The target is an HNH endonuclease from an unclassified Arthrobacter, possibly just one domain of it.

Target sequence: MSKNTGFTKAQKIAITARDLDCVIHGAGGDCVGDLVHHHRKGRGHGGVKSRNRVANGLLVCSRWNDLVESMPDLAEQARMNGWKVRSDLEIDTRPVYIPRIGRFVYLDDEGHYTDLQHNIITSQEAA

Starting nanobody, numbered sequentially along the chain: QVQLQESGGGLVQAGGSLRLSCAASGSTSSIFGAGWYRQAPGKEREFVATIFLNGLKIYADSVKGRFTISRDNAKNTVYLQMNSLKPEDTAVYYCAVKQASYGLVGVVKRYWGQGTQVTVSS

Predicted complex (target, then binder):
Amino acid sequence: MSKNTGFTKAQKIAITARDLDCVIHGAGGDCVGDLVHHHRKGRGHGGVKSRNRVANGLLVCSRWNDLVESMPDLAEQARMNGWKVRSDLEIDTRPVYIPRIGRFVYLDDEGHYTDLQHNIITSQEAA
Amino acid sequence: QVQLQESGGGLVQAGGSLRLSCAASGSTSSIFGAGWYRQAPGKEREFVATIFLNGLKIYADSVKGRFTISRDNAKNTVYLQMNSLKPEDTAVYYCAVKQASYGLVGVVKRYWGQGTQVTVSS
């Protein structure tokens, strides 16, 4: 298989362990279908590193993933929430709204949510 | 493949309690999350509660404080304890699990039970 076609297995594991459920709908709200690993910044003519990073990945339901490319209002909402990133913007400067925790965060390549100072945002998963 | 069987539904008076069970069988080794959804007649299915392997529990606002999700890993079973039931809790309750698949096409699969009816009379 081509090693340049998508996230590695280790990256998929990290994205899944970070997000747990569809980022768009939170804890599996009303979305259906399987969950896929979405690229925030698409495959334009960008380099391989810019697209195959954990910080560029989100776990999303396949329904949203299919619709976001065909519905302009959904695509604009996605850009406002950091779920999609324009090809001329840097992934690292674009925060992501995570409905499950109710805030914008940054993503690192180690599978964490972080603040602007790169401190890990500990979810309340162990409360 | 994973097969899910819900049980514990029934008719109960408002203010009463029920405990739902969801037993998983088949290839269960990579399930990392399990939860409950419900669907009332004429409505979209809605989230109720979920529990993940890392211990995180998440509840819909409408059930917080009344419902408790728990898991028995030895029995591959997830439970929903429903207390202080209201007529608006009437629905078919579905169990769902998330199973990681990290092969070439790599997705997280969702599996659904057939549902169990819960009816809360006033």
């Amino acid at each position: 298989m081509s090693k340049n076609t998508g996230f590695t297995k280790a990256q998929k594991i990290a994205i899944t362990a970070r997000d747990l459920d569809c980022v768009i709908h939170g804890a599996g709200g009303d979305c259906v279908g399987d969950l896929v690993h979405h690229h925030r910044k698409g495959r334009g003519h960008g380099g391989v590193k810019s697209r195959n990073r954990v910080a560029n990945g989100l776990l999303v339901c396949s329904r949203w993933n299919d619709l976001v490319e065909s519905m302009p209002d959904l695509a604009e909402q996605a850009r406002m929430n950091g779920w999609k990133v324009r090809s001329d913007l840097e992934i690292d400067t674009r925060p992501v709204y995570i409905p499950r925790i109710g805030r914008f965060v940054y993503l690192d390549d180690e599978g964490h949510y972080t603040d602007l100072q790169h401190n890990i945002i500990t979810s309340q998963e162990a409360a | 493949q994973v097969q899910l069987q819900e049980s514990g539904g029934g008719l109960v008076q408002a203010g009463g309690s029920l405990r739902l069970s969801c037993a998983a069988s088949g290839s269960t080794s990579s399930i990392f999350g399990a939860g409950w959804y419900r669907q009332a007649p004429g409505k979209e299915r809605e989230f109720v509660a979920t529990i993940f392997l890392n211990g995180l529990k998440i509840y819909a606002d409408s059930v917080k404080g009344r419902f408790t999700i728990s898991r028995d890993n030895a029995k591959n079973t997830v439970y929903l304890q429903m207390n202080s039931l209201k007529p608006e809790d009437t629905a078919v309750y579905y169990c769902a699990v998330k199973q990681a698949s990290y092969g070439l096409v790599g997705v997280v699969k969702r599996y659904w039970g057939q549902g169990t009816q819960v009816t809360v009379s006033s």

All structures and binding outcomes here come from computation, not measurement.

What is the expected binding outcome of F32L, in CDR1, relative to the starting design?

Prediction: Likely improved, so F32L enters the running best. Leucine packs against the target's Thr16 and Leu20, as phenylalanine did. The nanobody shifts, bringing its Phe52 against the target's Asp21 and Ala27 while some other contacts lapse. The smaller side chain may allow a better seating.

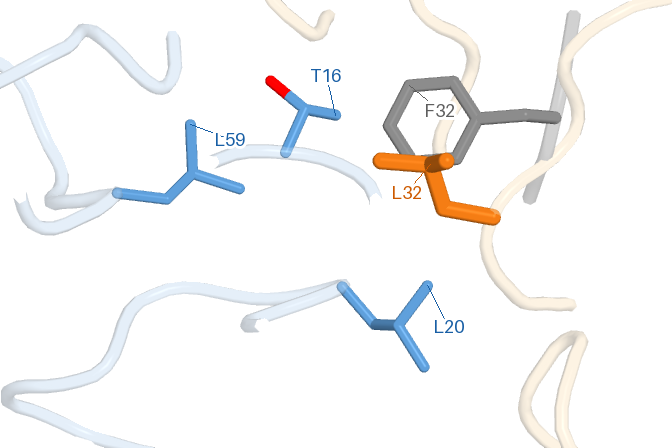
F32L near Thr16 and Leu20, with the old side chain gray, the new one orange and target residues blue. In every panel, a dashed line is a polar contact in that particular model; the text counts only contacts that most of the models share.

How does L56K, in CDR2, stack up against the running best on predicted binding?

Prediction: Behind it. Leucine rested against the target's Arg100, whereas lysine finds no lasting partner. A positive charge probably sits poorly beside that arginine.

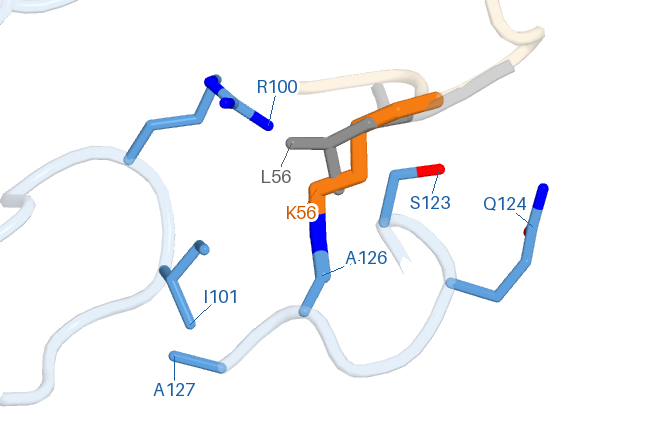
L56K near the target's Arg100, Ile101 and Ser123.

Would ordering L104I, in CDR3, give me a better predicted binder?

Prediction: No, a much worse one, with no reliable binding position. Leucine lay against the target's Ile13, Thr16 and Ala17, and its backbone hydrogen-bonded to Thr16. Isoleucine branches closer to the backbone, which may spoil that fit.

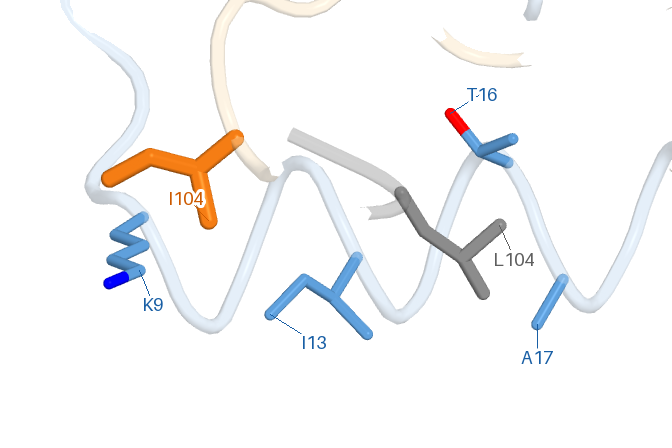
L104I overlaid on the earlier pose, near the target's Ile13, Thr16 and Ala17.

Should F52V, in CDR2, be considered a predicted gain-of-binding variant?

Prediction: No, it loses binding heavily, and its placement becomes uncertain. The phenylalanine ring spanned the target's Leu20, Asp21, Ala27 and Arg100. Valine is probably too short to bridge them.

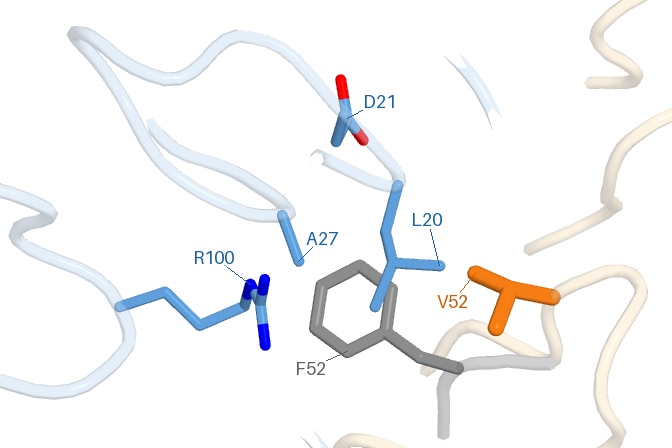
F52V near the target's Leu20, Asp21, Ala27 and Arg100.

Do N54A and L56G in CDR2, with G106L in CDR3, bring about stronger modelled binding?

Prediction: No, binding weakens sharply, and no dependable complex emerges. The nanobody's Asn54 touched the target's Leu20 and Gln124, Leu56 touched Arg100, and Gly106 grazed His37. Lost packing or new crowding could be responsible, but the three mutations cannot be separated.

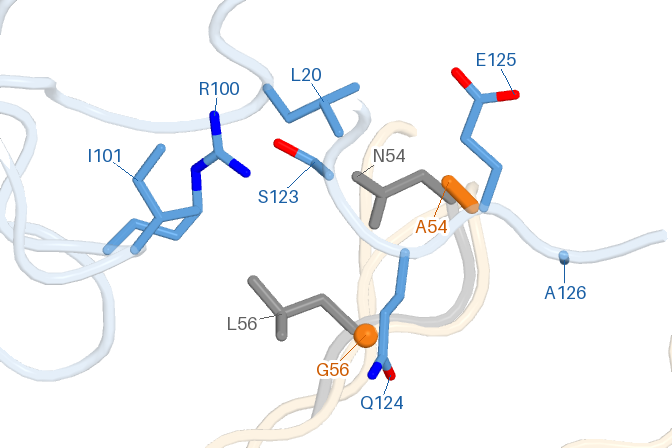
N54A and L56G overlaid on the earlier pose, near the target's Leu20, Arg100 and Gln124.

Before I order F52L, L53F and I58A, all in CDR2, what do they do to predicted binding?

Prediction: Binding suffers. Leu52 keeps the target's Leu20 and Arg100 but gives up Asp21 and Ala27. Phe53 only brushes the target's Leu20, where leucine packed, and Ala58 loses isoleucine's contact with Ala27. Packing thins at all three sites, so none can be singled out.

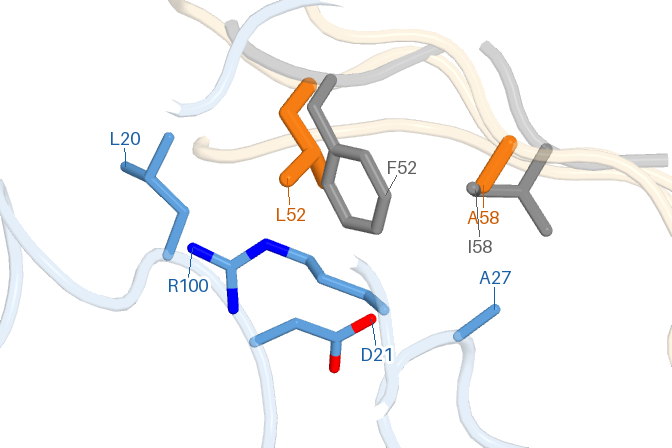
F52L and I58A near the target's Leu20, Asp21, Ala27 and Arg100.

What binding outcome is expected for L104W, in CDR3?

Prediction: Likely impaired relative to the running best. Tryptophan still meets the target's Ile13 and Thr16, but the Ala17 contact and the backbone hydrogen bond disappear. With isoleucine also disfavored, this helical surface seems to suit leucine's shape in particular.

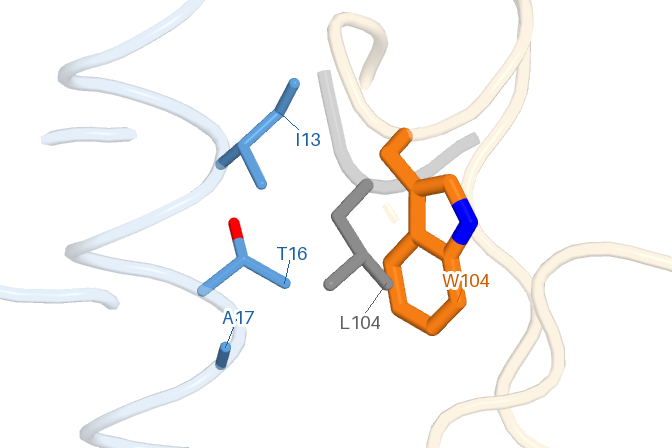
L104W near the target's Ile13, Thr16 and Ala17.

How does L32M, in CDR1, compare with the running best on predicted binding?

Prediction: Far behind it, with no convincing docked arrangement. Leucine sat against the target's Thr16 and Leu20. Methionine is also hydrophobic and its flexibility may count against it, but the contacts do not explain so large a drop.

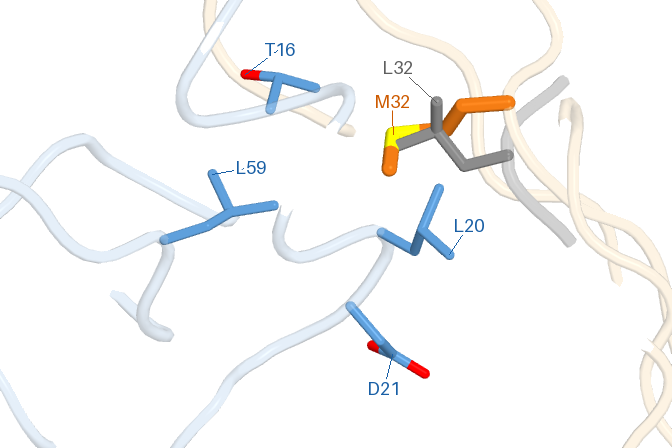
L32M near the target's Thr16, Leu20 and Asp21.

Would N54D in CDR2, with K98L and L104G in CDR3, give me a better predicted binder?

Prediction: No, a far worse one that cannot be placed reliably. The nanobody's Asn54 touched the target's Leu20 and Gln124, Lys98 formed a salt bridge with Asp21, and Leu104 covered Ile13, Thr16 and Ala17. Leucine cannot form that bridge and glycine has no side chain to pack, but this variant isolates no single mutation.

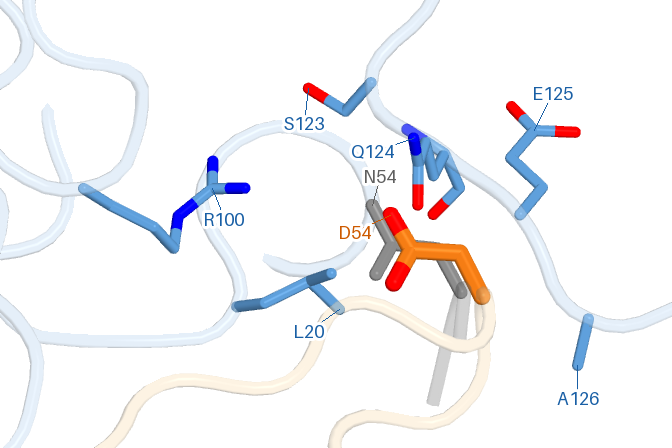
N54D overlaid on the earlier pose, near the target's Leu20, Arg100 and Gln124.

Does F52H, in CDR2, count as a predicted gain-of-binding variant?

Prediction: No, it loses a great deal of binding, and its position is unresolved. Histidine's smaller, more polar ring may be a poor substitute for phenylalanine against the target's Leu20, Asp21, Ala27 and Arg100.

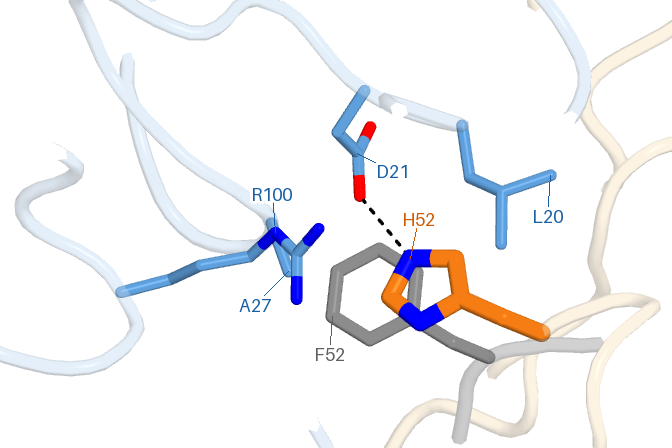
F52H near the target's Leu20, Asp21, Ala27 and Arg100.

Does N54D alone, in CDR2, bring about stronger modelled binding?

Prediction: Yes, much stronger, and it joins F32L in the running best. Asparagine packed against the target's Leu20 and Gln124. Aspartate keeps Leu20, forms a salt bridge with Arg100 and hydrogen-bonds to Ser123. Adding a complementary charge at almost the same size probably explains the gain, which its companion mutations masked earlier.

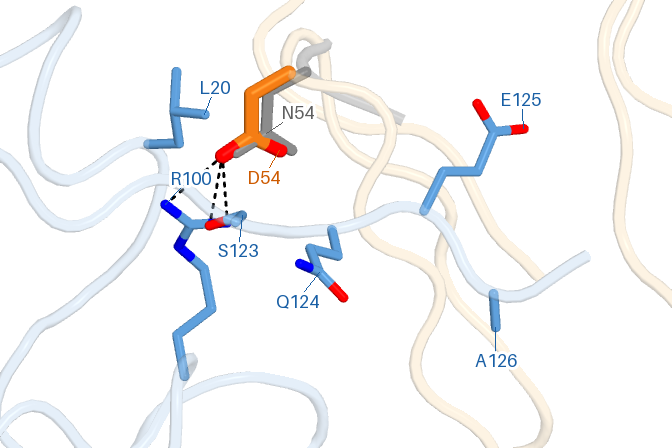
N54D near the target's Leu20, Arg100 and Ser123.

Before I order K98L, in CDR3, how is it expected to affect binding?

Prediction: Binding suffers badly. Leucine still touches the target's Asp21 and adds Leu35, but lysine's salt bridge is gone. The nanobody's Arg110 pairs with Asp21 instead, apparently without making up for it.

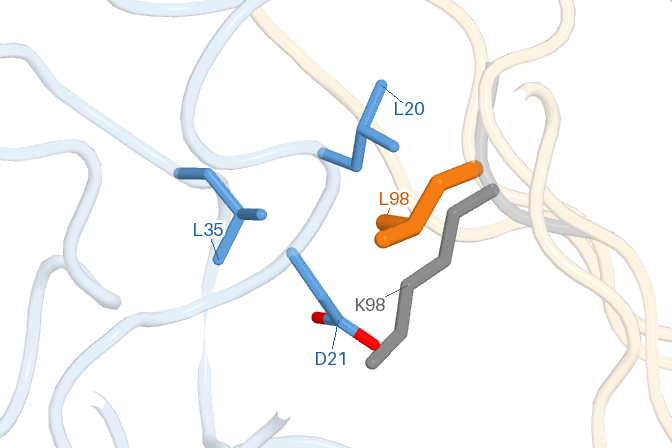
K98L near the target's Leu20, Asp21 and Leu35.

What is the expected binding outcome of K57T and I58F in CDR2, with K109R in CDR3?

Prediction: Likely comparable, so the running best stands. Thr57 drops lysine's contact with the target's Glu125. Phe58 packs on the target's Ala27 and Arg100 as isoleucine did, and Arg109 preserves lysine's salt bridge with Asp34. These largely like-for-like contacts fit the level result, although opposing effects could cancel.

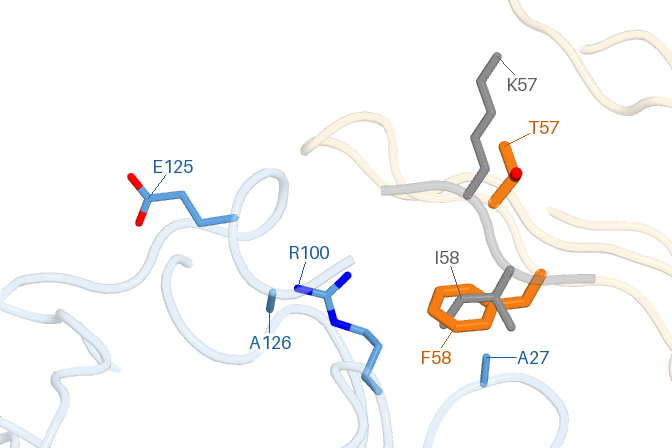
I58F and K57T near the target's Ala27, Arg100 and Glu125.

How do F52Y and I58F in CDR2, with A100M in CDR3, stack up on predicted binding?

Prediction: Ahead of the running best, and all three are carried forward. Tyr52 retains phenylalanine's four target partners and adds a hydrogen bond to Asp21. The nanobody's Met100 reaches the target's Lys12, Ile13 and Thr16, where alanine only grazed Thr16. Phe58 stays on the target's Ala27 and Arg100. The new hydrogen bond and fuller packing are plausible contributors, though neither is tested alone.

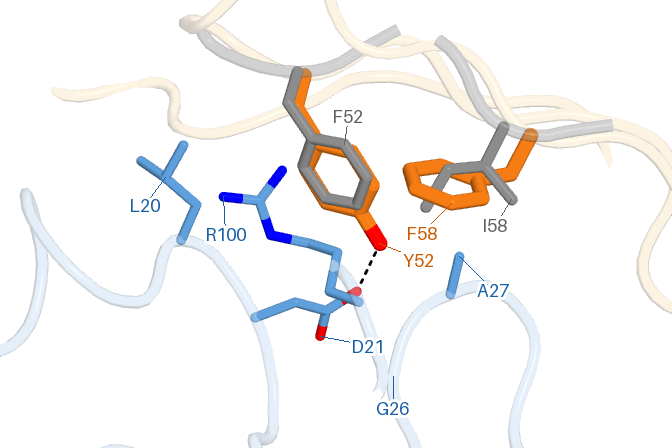
F52Y and I58F near the target's Leu20, Asp21, Ala27 and Arg100.

Would ordering Y52R, L56Q and F58Y, all in CDR2, give me a better predicted binder?

Prediction: No, a much worse one. The nanobody shifts, and Arg52 abandons the target's Asp21, Ala27 and Arg100, keeping Leu20 and meeting Ala17. Gln56 loses leucine's contact with the target's Ser123, while residue 58 moves from Ala27 and Arg100 to Leu20, Ser123 and Gln124. Repulsion between Arg52 and the target's Arg100 is one possible cause among several.

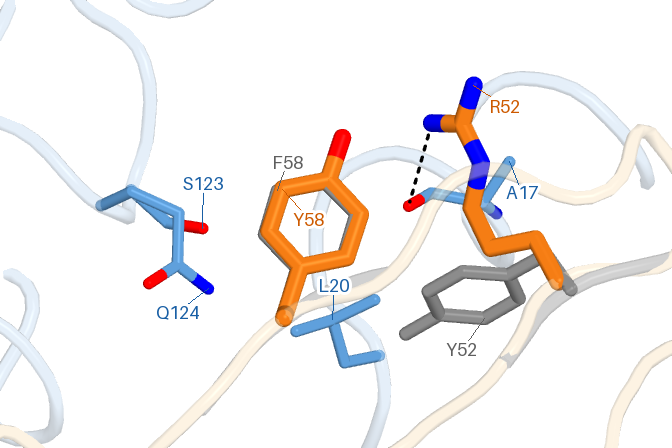
Y52R and F58Y near the target's Ala17, Leu20, Ser123 and Gln124, with the old binder overlaid on the new pose.

Should D54Y, in CDR2, be considered a predicted gain-of-binding variant?

Prediction: No, it loses binding by a wide margin. Aspartate's salt bridge to the target's Arg100 vanishes, along with its packing on Leu20 and Ser123, and tyrosine merely skims Ala17 and Gln124. The nanobody's Leu32 and Leu53 also leave Leu20, suggesting that the bulky, uncharged ring unsettles its neighbors.

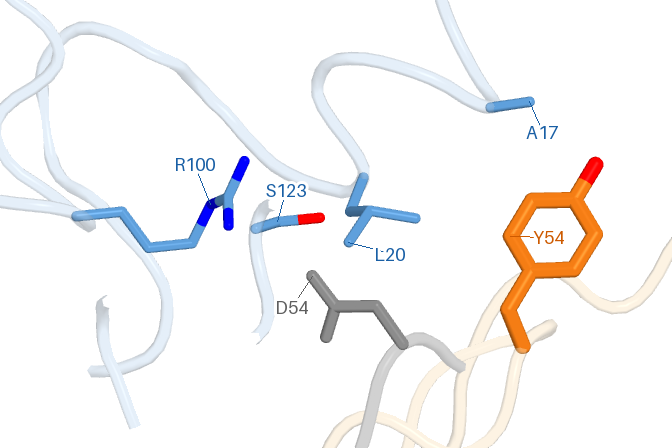
D54Y near the target's Ala17, Leu20, Arg100 and Ser123.

Does Y52E, in CDR2, bring about stronger modelled binding?

Prediction: No, binding weakens greatly. The nanobody shifts, and glutamate keeps only Leu20 of tyrosine's four target partners. It lacks the ring's broad surface and may be repelled by the target's Asp21.

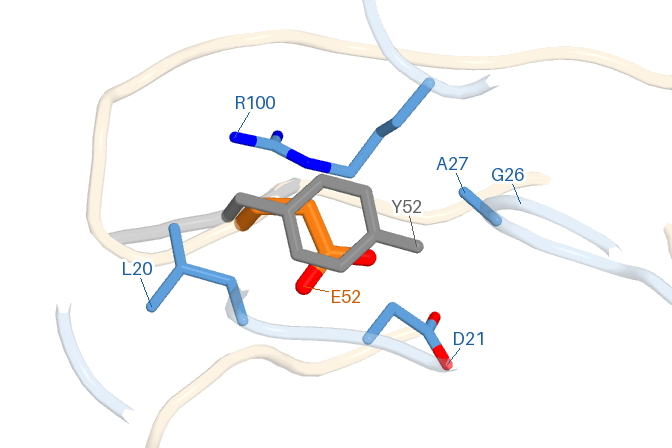
Y52E near the target's Leu20, Asp21, Ala27 and Arg100.

The best design overall carries F32L, F52Y, N54D, I58F and A100M. It has a confidently modelled interface and is predicted to bind far better than the starting nanobody.

Final sequence: QVQLQESGGGLVQAGGSLRLSCAASGSTSSILGAGWYRQAPGKEREFVATIYLDGLKFYADSVKGRFTISRDNAKNTVYLQMNSLKPEDTAVYYCAVKQMSYGLVGVVKRYWGQGTQVTVSS

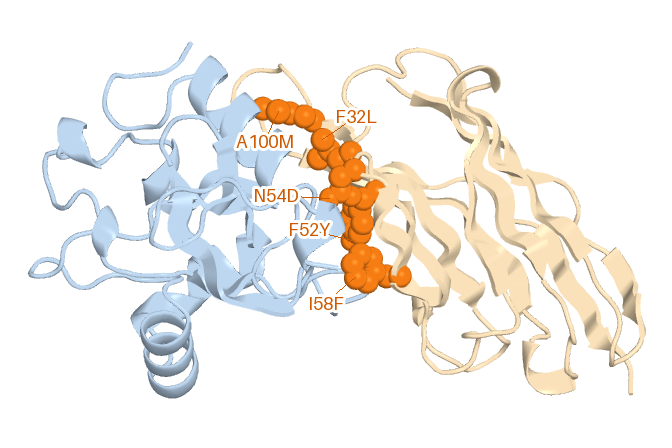
The final complex, with the target pale blue, the nanobody pale orange and side chains that differ from the start as orange spheres.

For this target, the predictions favor well-fitted packing around its Leu20, flanked by matched charges. On the nanobody, that means leucine at 32, phenylalanine or tyrosine at 52, and hydrophobic side chains at 53, 56 and 58. The favored charges are Asp54 facing the target's Arg100, Lys98 facing its Asp21, and lysine or arginine at 109 facing its Asp34.

Along the target's helix from Lys12 to Thr16, the best design packs Met100, with Tyr102 alongside. Leucine remains the preferred choice at 104, although it is not among the final design's main contacts. The backbones of nanobody residues 105, 106 and 108 hydrogen-bond to the target's Lys12, His37 and Leu35, respectively.

The predictions argue against small or charged residues or histidine at 52, tyrosine at 54, lysine at 56 and removing the charge at 98. They also disfavor methionine at 32 and isoleucine or tryptophan at 104, where shape appears to matter as well as hydrophobicity.